# A minibinder for PTS lactose/cellobiose transporter subunit IIA

The binder covers a largely helical face of PTS lactose/cellobiose transporter subunit IIA from Aerococcus, where leucines and isoleucines lie among histidines and charged side chains. The structures, and every verdict on whether binding rises, falls or holds, are computed rather than measured.

Target sequence: MDKADERLILELISNSARASDLCDEALEAAKQGVFQQSDILLHQAEEAIAEAHDCQFSLLTKQAQGEDVEVNILMVHGQDHLNRATISHKFTLELCVVYKKLFKQL

Starting binder, 89 residues: DDDSIDELAVETLRQLLSSNSDRSKDTILVLARYMLARRVRISPAQAREIARLAKARYGGDPEVLRLVFELAAKNVHDDDDRRRRRRRR

Modelled complex:
Amino acid sequence: MDKADERLILELISNSARASDLCDEALEAAKQGVFQQSDILLHQAEEAIAEAHDCQFSLLTKQAQGEDVEVNILMVHGQDHLNRATISHKFTLELCVVYKKLFKQL
Amino acid sequence: DDDSIDELAVETLRQLLSSNSDRSKDTILVLARYMLARRVRISPAQAREIARLAKARYGGDPEVLRLVFELAAKNVHDDDDRRRRRRRR
């Protein structure tokens, strides 16, 4: 595997895992009513997801251009982490809206 | 450049070992095997930290412990430091 491809796969995994952790932290902050912190953490998660998407698009673009990019188990795990982070981010955003509405009623 | 890829691999492993997600175990195993096969170099401080995290977070999982301890023992990067110092004389 090319070193450039290895770097893209590692960055895909790292940014996706970081985004998931940030979403978990954001949800915990929202449960405690600390919404400024949850908003900061969700913006950071969005940035990490964008970086992971850039890594994924670079790998896909290489394959579409006919370059030899090997798919391996590590790459599959990276894409799985990205999908999970994307879903977590979407649901955490919605749950934060719900918690904000509940706290306004108190 | 090439050293930055090794640093990224170790940092990724540390991050996954620190996470409480059950989804991380499979990726930890695959990443640790990748790092062993590619002979990713690990500093003594990094080796201590990943071993500490594996023991603290995965102490009941002999498969994770075996791979991470093997990695921490085999991949310490003193050889790279010696090579660099020879060239600079």

The binder's first helix lies along target residues Lys3 to Arg18, and its second reaches Ile73 to Arg84 as well as Glu6. Each mutant is built from, and compared with, the best design so far, called the incumbent.

1. Are S4N and D26N together likely to make the binder stickier? No, likely less sticky. In the incumbent, Ser4 on the first helix hydrogen-bonds to target Arg7, and Asp26 on the second rests against target His77. The mutant cannot be placed on the target with confidence, so its contacts are unknown and neither swap can be singled out.

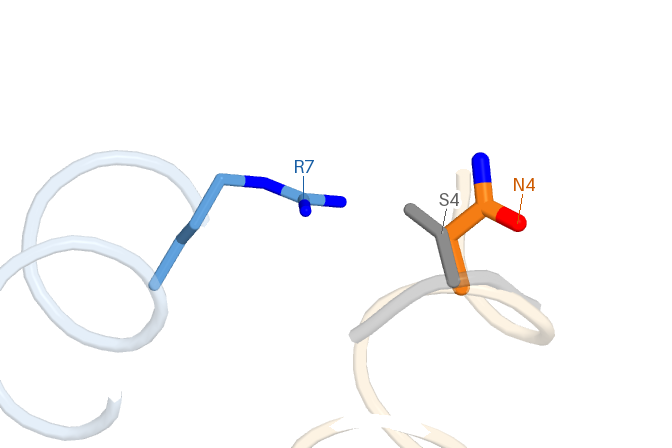
S4N beside target Arg7, with the old side chain gray, the new one orange and target residues blue. Dashes in these pictures mark polar contacts in a single prediction; the text counts only contacts that most of the models share.

2. Which predicted bin does T27S belong in: stronger, weaker or unchanged? Weaker. Thr27, on the second helix, packs against target Ile13, His77 and His81 and hydrogen-bonds to both histidines. Serine keeps the hydroxyl but drops the methyl group. No reliable binding arrangement emerges, which suggests that the methyl's packing matters.

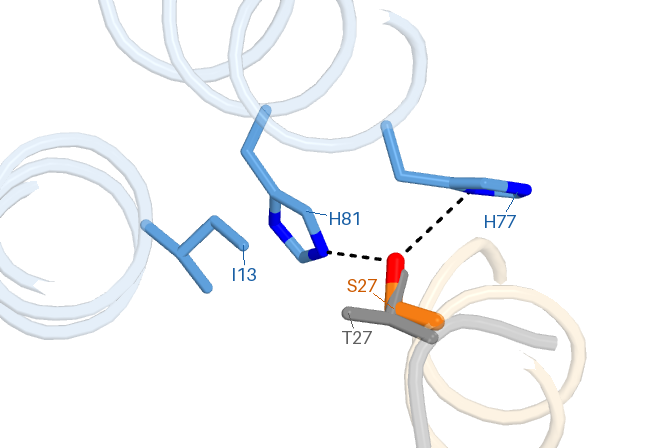
T27S with target Ile13, His77 and His81.

3. Is the mutant with L16M and V30L expected to bind worse, or better? Worse. The binder's Leu16 only grazes target Ile13, Ala17 and His81, while its Val30 sits against target Ile73, Leu74 and His77. Both replacements are hydrophobic but reach farther. Shape may be the trouble, though the mutant's position is too uncertain to tell.

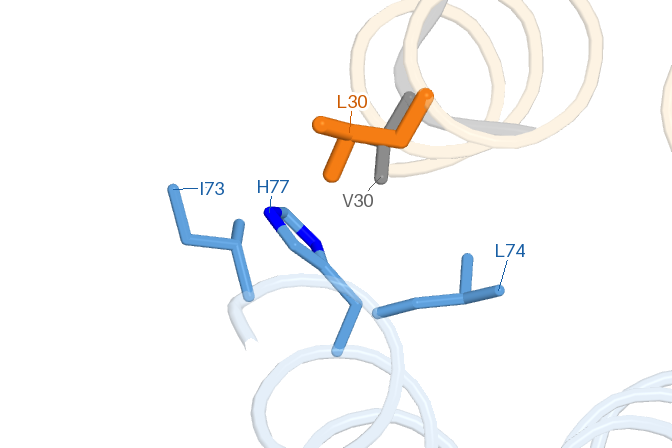
V30L with target Ile73, Leu74 and His77.

4. Are I5V and S21N predicted to be favourable or unfavourable for binding? Strongly favourable. On the first helix, Ile5 packs against target Lys3 and Arg7, whereas the smaller Val5 meets target Glu6. In the binder's loop, Ser21 has no steady partner, but Asn21 hydrogen-bonds to target Arg84. The binder's Asp22 also gains a salt bridge to that arginine, and its Leu8 and Tyr34 gain packing on target Arg7 and Met1, respectively. The binder may be seated better at both ends. The swaps share the credit, and both enter the new incumbent.

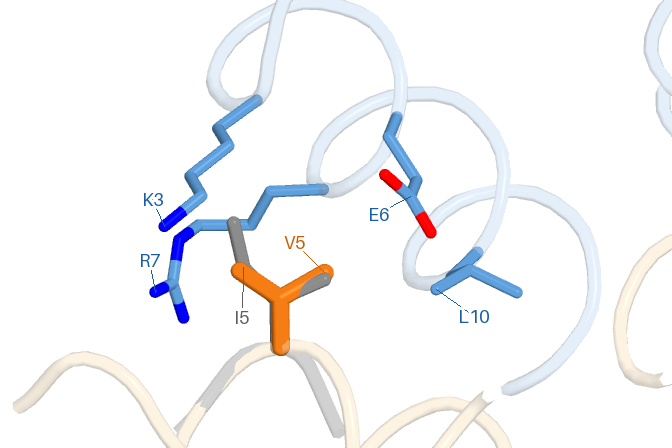
I5V with target Lys3, Glu6, Arg7 and Leu10.

5. Would you expect T12V to make a better or a worse binder? A better one, by prediction. Thr12, on the first helix, packs on target Ile13, while Val12 touches both Leu10 and Ile13. Trading a hydroxyl for a methyl at nearly the same size plausibly suits this oily patch. At target Arg84, the salt bridge from the binder's Asp22 goes, as does a like-charge encounter with its Arg23, whose backbone now makes a hydrogen bond there. Val12 is carried forward.

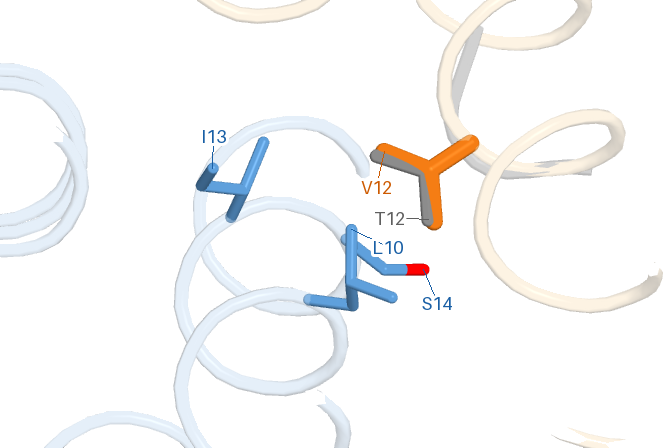
T12V with target Leu10, Ile13 and Ser14.

6. How do S19G and V30T alter the modelled interaction? They diminish it greatly. The loop's Ser19 hydrogen-bonds to target Asp21, which glycine hardly reaches. Thr30 keeps valine's packing on target Leu74 and His77, adds Ile73 and hydrogen-bonds to His77. Elsewhere, the binder loses its backbone bond to target Arg84 and some packing on Met1 and Glu6. The cost could come from a looser loop, a hydroxyl among hydrophobic neighbours, or both.

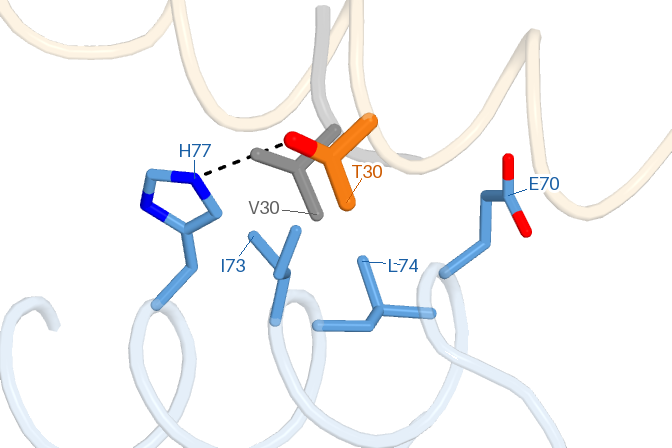
V30T with target Glu70, Ile73, Leu74 and His77.

7. Are D1N and V30N likely to make the binder stickier? No, likely far less sticky. The binder's first residue merely brushes the target, at Arg7 before and Lys3 after. Asn30 hydrogen-bonds to target His77 and touches Ile73, but gives up valine's packing on Leu74. The binder's Val5 and Tyr34 also lose contacts. A polar residue at position 30 is the likelier culprit, although the pairing leaves that unproven.

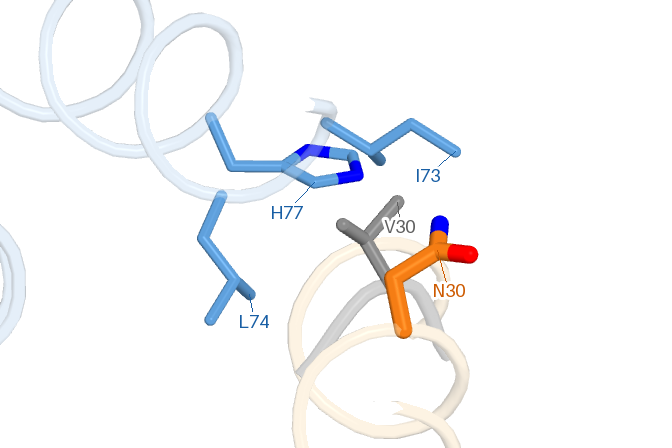
V30N with target Ile73, Leu74 and His77.

8. Where does the prediction put V12I with Q15H: stronger, weaker or unchanged? Much weaker. Ile12 keeps valine's contact with target Leu10 but trades Ile13 for Ser14. Gln15, one helical turn along, hydrogen-bonds to both the backbone and side chain of target Ser14, whereas His15 bonds to target Asp21 instead. The binder's Thr27 also comes off target Ile13. Together the swaps seem to disturb the fit around Ile13 and Ser14.

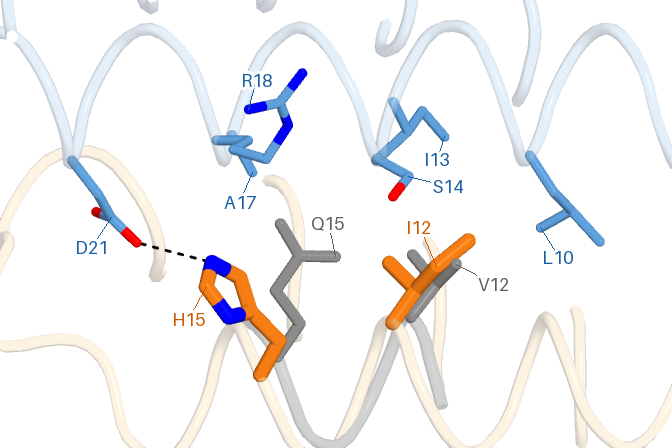
V12I and Q15H with target Leu10, Ile13, Ser14, Ala17, Arg18 and Asp21.

9. Is the D2A mutant expected to bind worse, or better? About equally. Asp2, at the start of the first helix, leans on target Lys3, and alanine has no lasting contact. This edge position is probably too exposed to contribute much. The incumbent stays.

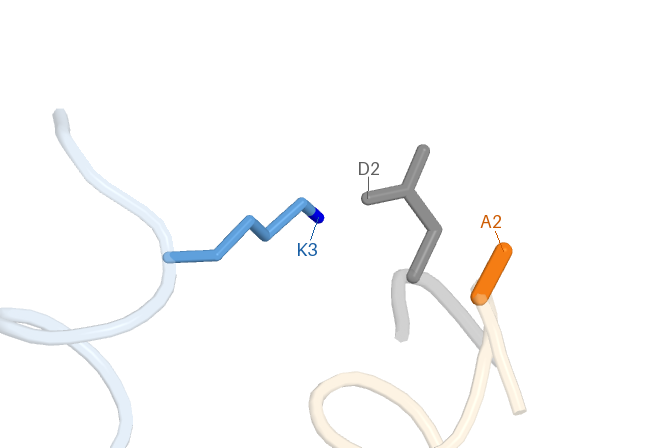
D2A with target Lys3.

10. Are L16F and T27P predicted to be favourable or unfavourable? Strongly unfavourable. The binder's Leu16 and Thr27 both pack on target Ile13, and Thr27 also meets His81. Phenylalanine adds a bulky ring, while proline lacks the backbone NH that a helix uses for hydrogen bonding. Either could explain why the mutant finds no dependable fit.

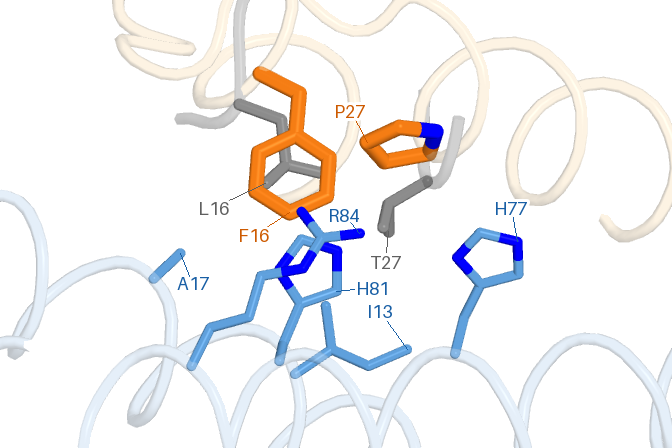
T27P and L16F with target Ile13, Ala17, His77, His81 and Arg84.

11. Would you expect D26N alone to make a better or a worse binder? Neither; predicted binding stays comparable. Aspartate and asparagine both just skim target His77, so the charge seems unimportant, and the binder's backbone bond to target Arg84 lapses without evident cost. This casts suspicion on S4N in the first mutant, though the background has since changed. Asp26 is retained.

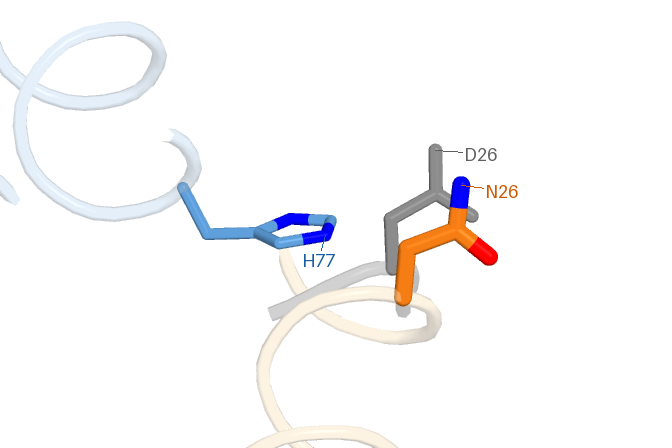
D26N with target His77.

12. How does R23W alter the modelled interaction? It diminishes it sharply. Arg23, on the second helix, forms a salt bridge with target Asp24, packs on target Arg84 and bonds to it through the backbone. Tryptophan packs against target Ser20, His81 and Arg84 but makes neither polar link. A large, rigid ring seems ill suited to this polar corner.

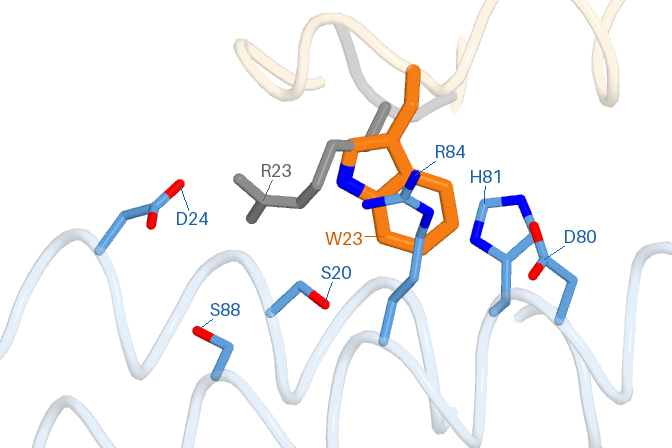
R23W with target Ser20, Asp24, Asp80, His81, Arg84 and Ser88.

13. Is L8K likely to make the binder stickier? No, likely much less sticky. Leu8, on the first helix, packs against target Arg7 and Leu10. Lysine keeps both and reaches target Glu11, but forms no salt bridge. The binder gains a backbone bond to target Arg7, yet loses one to Arg84 along with some packing on Met1 and Glu6. A charged, flexible chain probably covers target Leu10 less well than leucine does.

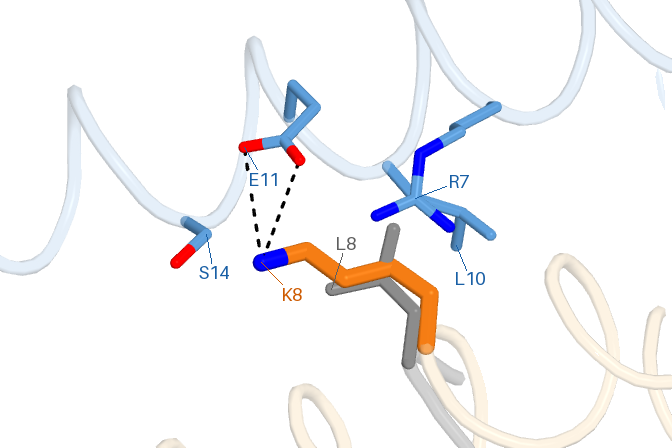
L8K with target Arg7, Leu10, Glu11 and Ser14.

14. Which predicted bin suits L8N: stronger, weaker or unchanged? Much weaker. Asparagine puts a short, polar amide where leucine lies against target Arg7 and Leu10, and no trustworthy model of the complex results. Together with the lysine mutant, this implies that binder position 8 needs a hydrophobic side chain.

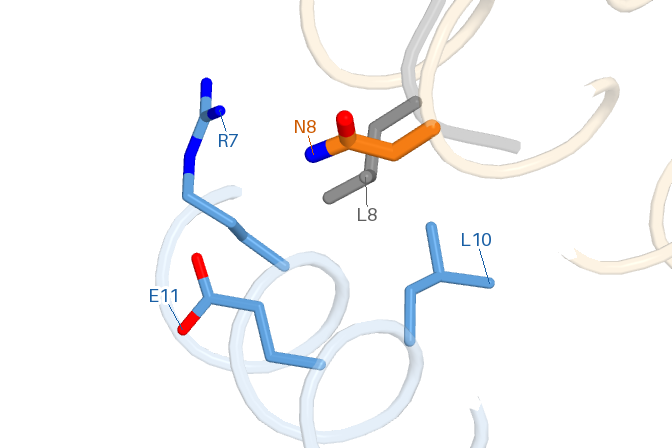
L8N with target Arg7, Leu10 and Glu11.

15. Is the mutant with A9V and L31P expected to bind worse, or better? Far worse. The binder's Ala9 packs on target Leu10, and its Leu31 lightly touches target Leu10 and Leu74. Valine may crowd the first site, and proline may buckle the second helix. With the mutant's placement uncertain, both remain conjecture.

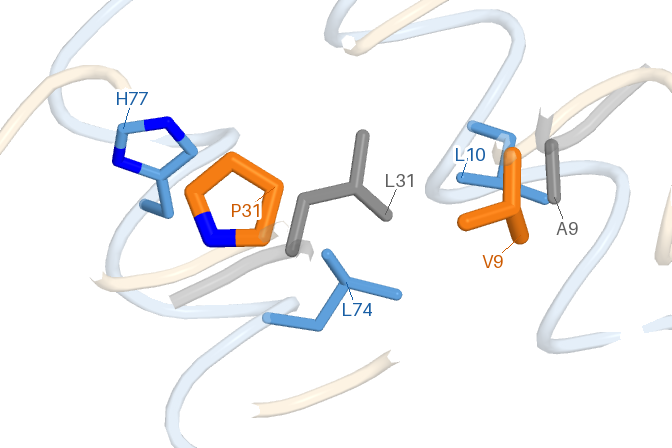
L31P and A9V with target Leu10, Leu74 and His77.

16. Are T27S and R38V predicted to be favourable or unfavourable? Unfavourable. Ser27 hydrogen-bonds to target His77 and His81 and rests on His77, but loses threonine's packing on Ile13 and His81. Farther along the second helix, Arg38 forms a salt bridge with target Glu6 despite lying near the like-charged Lys3, whereas Val38 holds on to nothing. New polar links to target Lys3 and Asp24 do not compensate. T27S was already costly alone, so the effect of R38V is unclear.

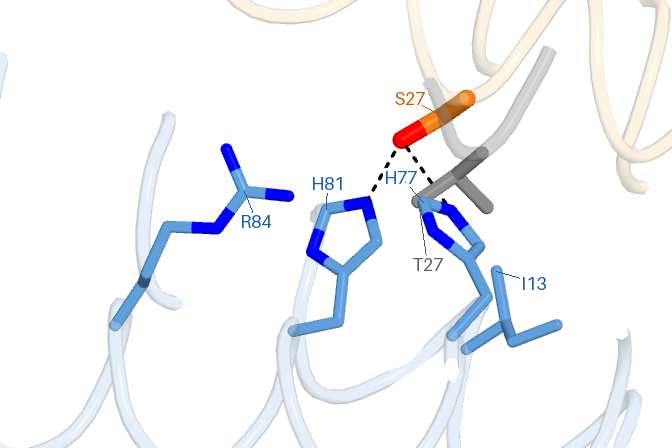
T27S with target Ile13, His77, His81 and Arg84.

17. Would you expect D2F to make a better or a worse binder? Neither; the prediction is comparable. Asp2's contact with target Lys3 gives way to a glancing touch between the ring and target Arg7. As with alanine, little seems to depend on this position, and the incumbent stands.

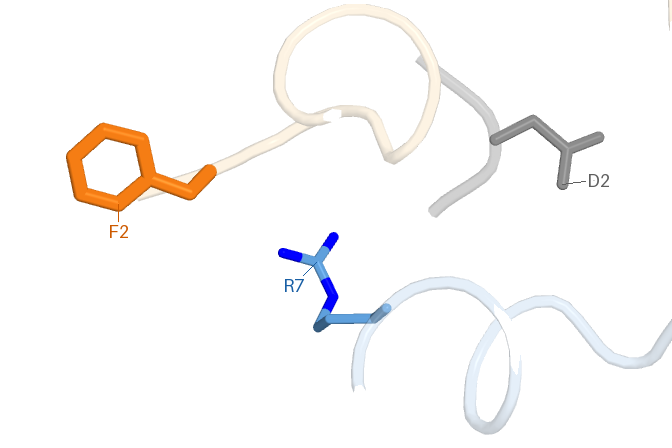
D2F with target Arg7, the old binder laid onto the new pose.

18. How do V12Q and L16A alter the modelled interaction? They diminish it severely. The binder's Val12 covers target Leu10 and Ile13, and its Leu16 also packs on Ile13. One swap adds polarity and the other removes bulk, probably stripping this patch of its hydrophobic partners. The mutant settles into no convincing position, and the blame cannot be divided.

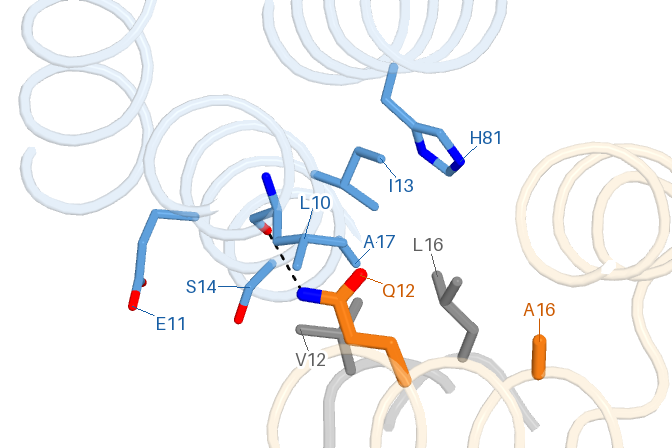
V12Q and L16A with target Leu10, Glu11, Ile13, Ser14, Ala17 and His81.

19. Are R23E and Y34H likely to make the binder stickier? Yes, likely stickier. Glu23 loses arginine's salt bridge to target Asp24 but keeps the packing and backbone bond with target Arg84, whose charge it may suit better. On the same helix, His34 preserves tyrosine's hydrogen bond to target Glu6 and its packing on Glu6 and Leu74, giving up only Met1. The binder's Val5 and Arg38 gain packing on target Arg7 and Lys3, respectively. The contacts do not show which swap helps, and both are kept.

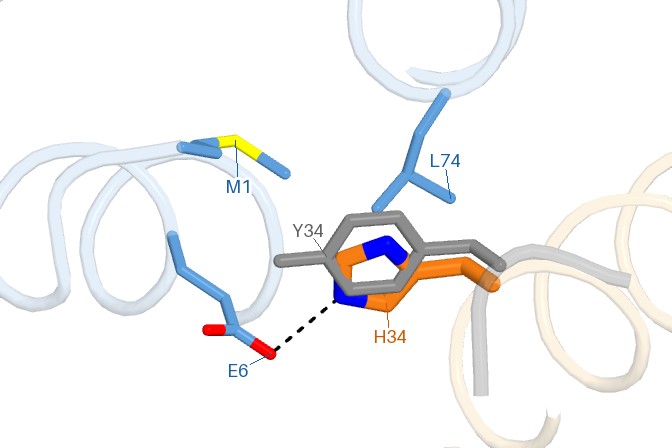
Y34H with target Met1, Glu6 and Leu74.

The best design overall carries I5V, T12V, S21N, R23E and Y34H. It is predicted to bind far better than the starting binder, with a confidently modelled interface.

Final binder: DDDSVDELAVEVLRQLLSSNNDESKDTILVLARHMLARRVRISPAQAREIARLAKARYGGDPEVLRLVFELAAKNVHDDDDRRRRRRRR

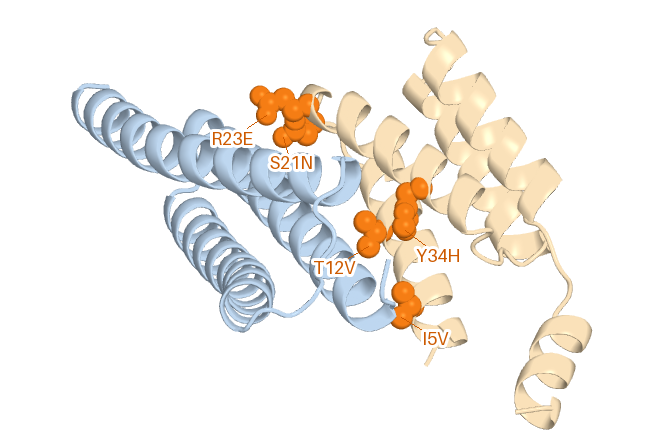
The whole final complex, with the target pale blue, the binder pale orange and the side chains that differ from the start as orange spheres.

The predictions favour close hydrophobic cover for target Leu10, Ile13 and Leu74. The binder supplies it with Leu8, Ala9, Val12 and Leu16 on its first helix and Thr27, Val30 and Leu31 on its second. Single swaps give the clearest support for leucine at 8, valine at 12 and threonine at 27.

Around this core, the favoured design has polar partners: Ser4 for target Arg7, Gln15 for target Ser14, Ser19 for target Asp21, and His34 and Arg38 for target Glu6. The binder's Val5 and Asn21 help as a pair, as do Glu23 and His34, although Asn21's bond to target Arg84 is absent from the final model. Binder position 2 tolerates small or large side chains, and 26 accepts asparagine.

The predictions argue against lysine or asparagine at binder position 8, serine at 27 and tryptophan at 23. On the less direct evidence of paired swaps, they also discourage prolines in the second helix, longer side chains at 12, and larger or polar ones at 30, even where a new hydrogen bond forms.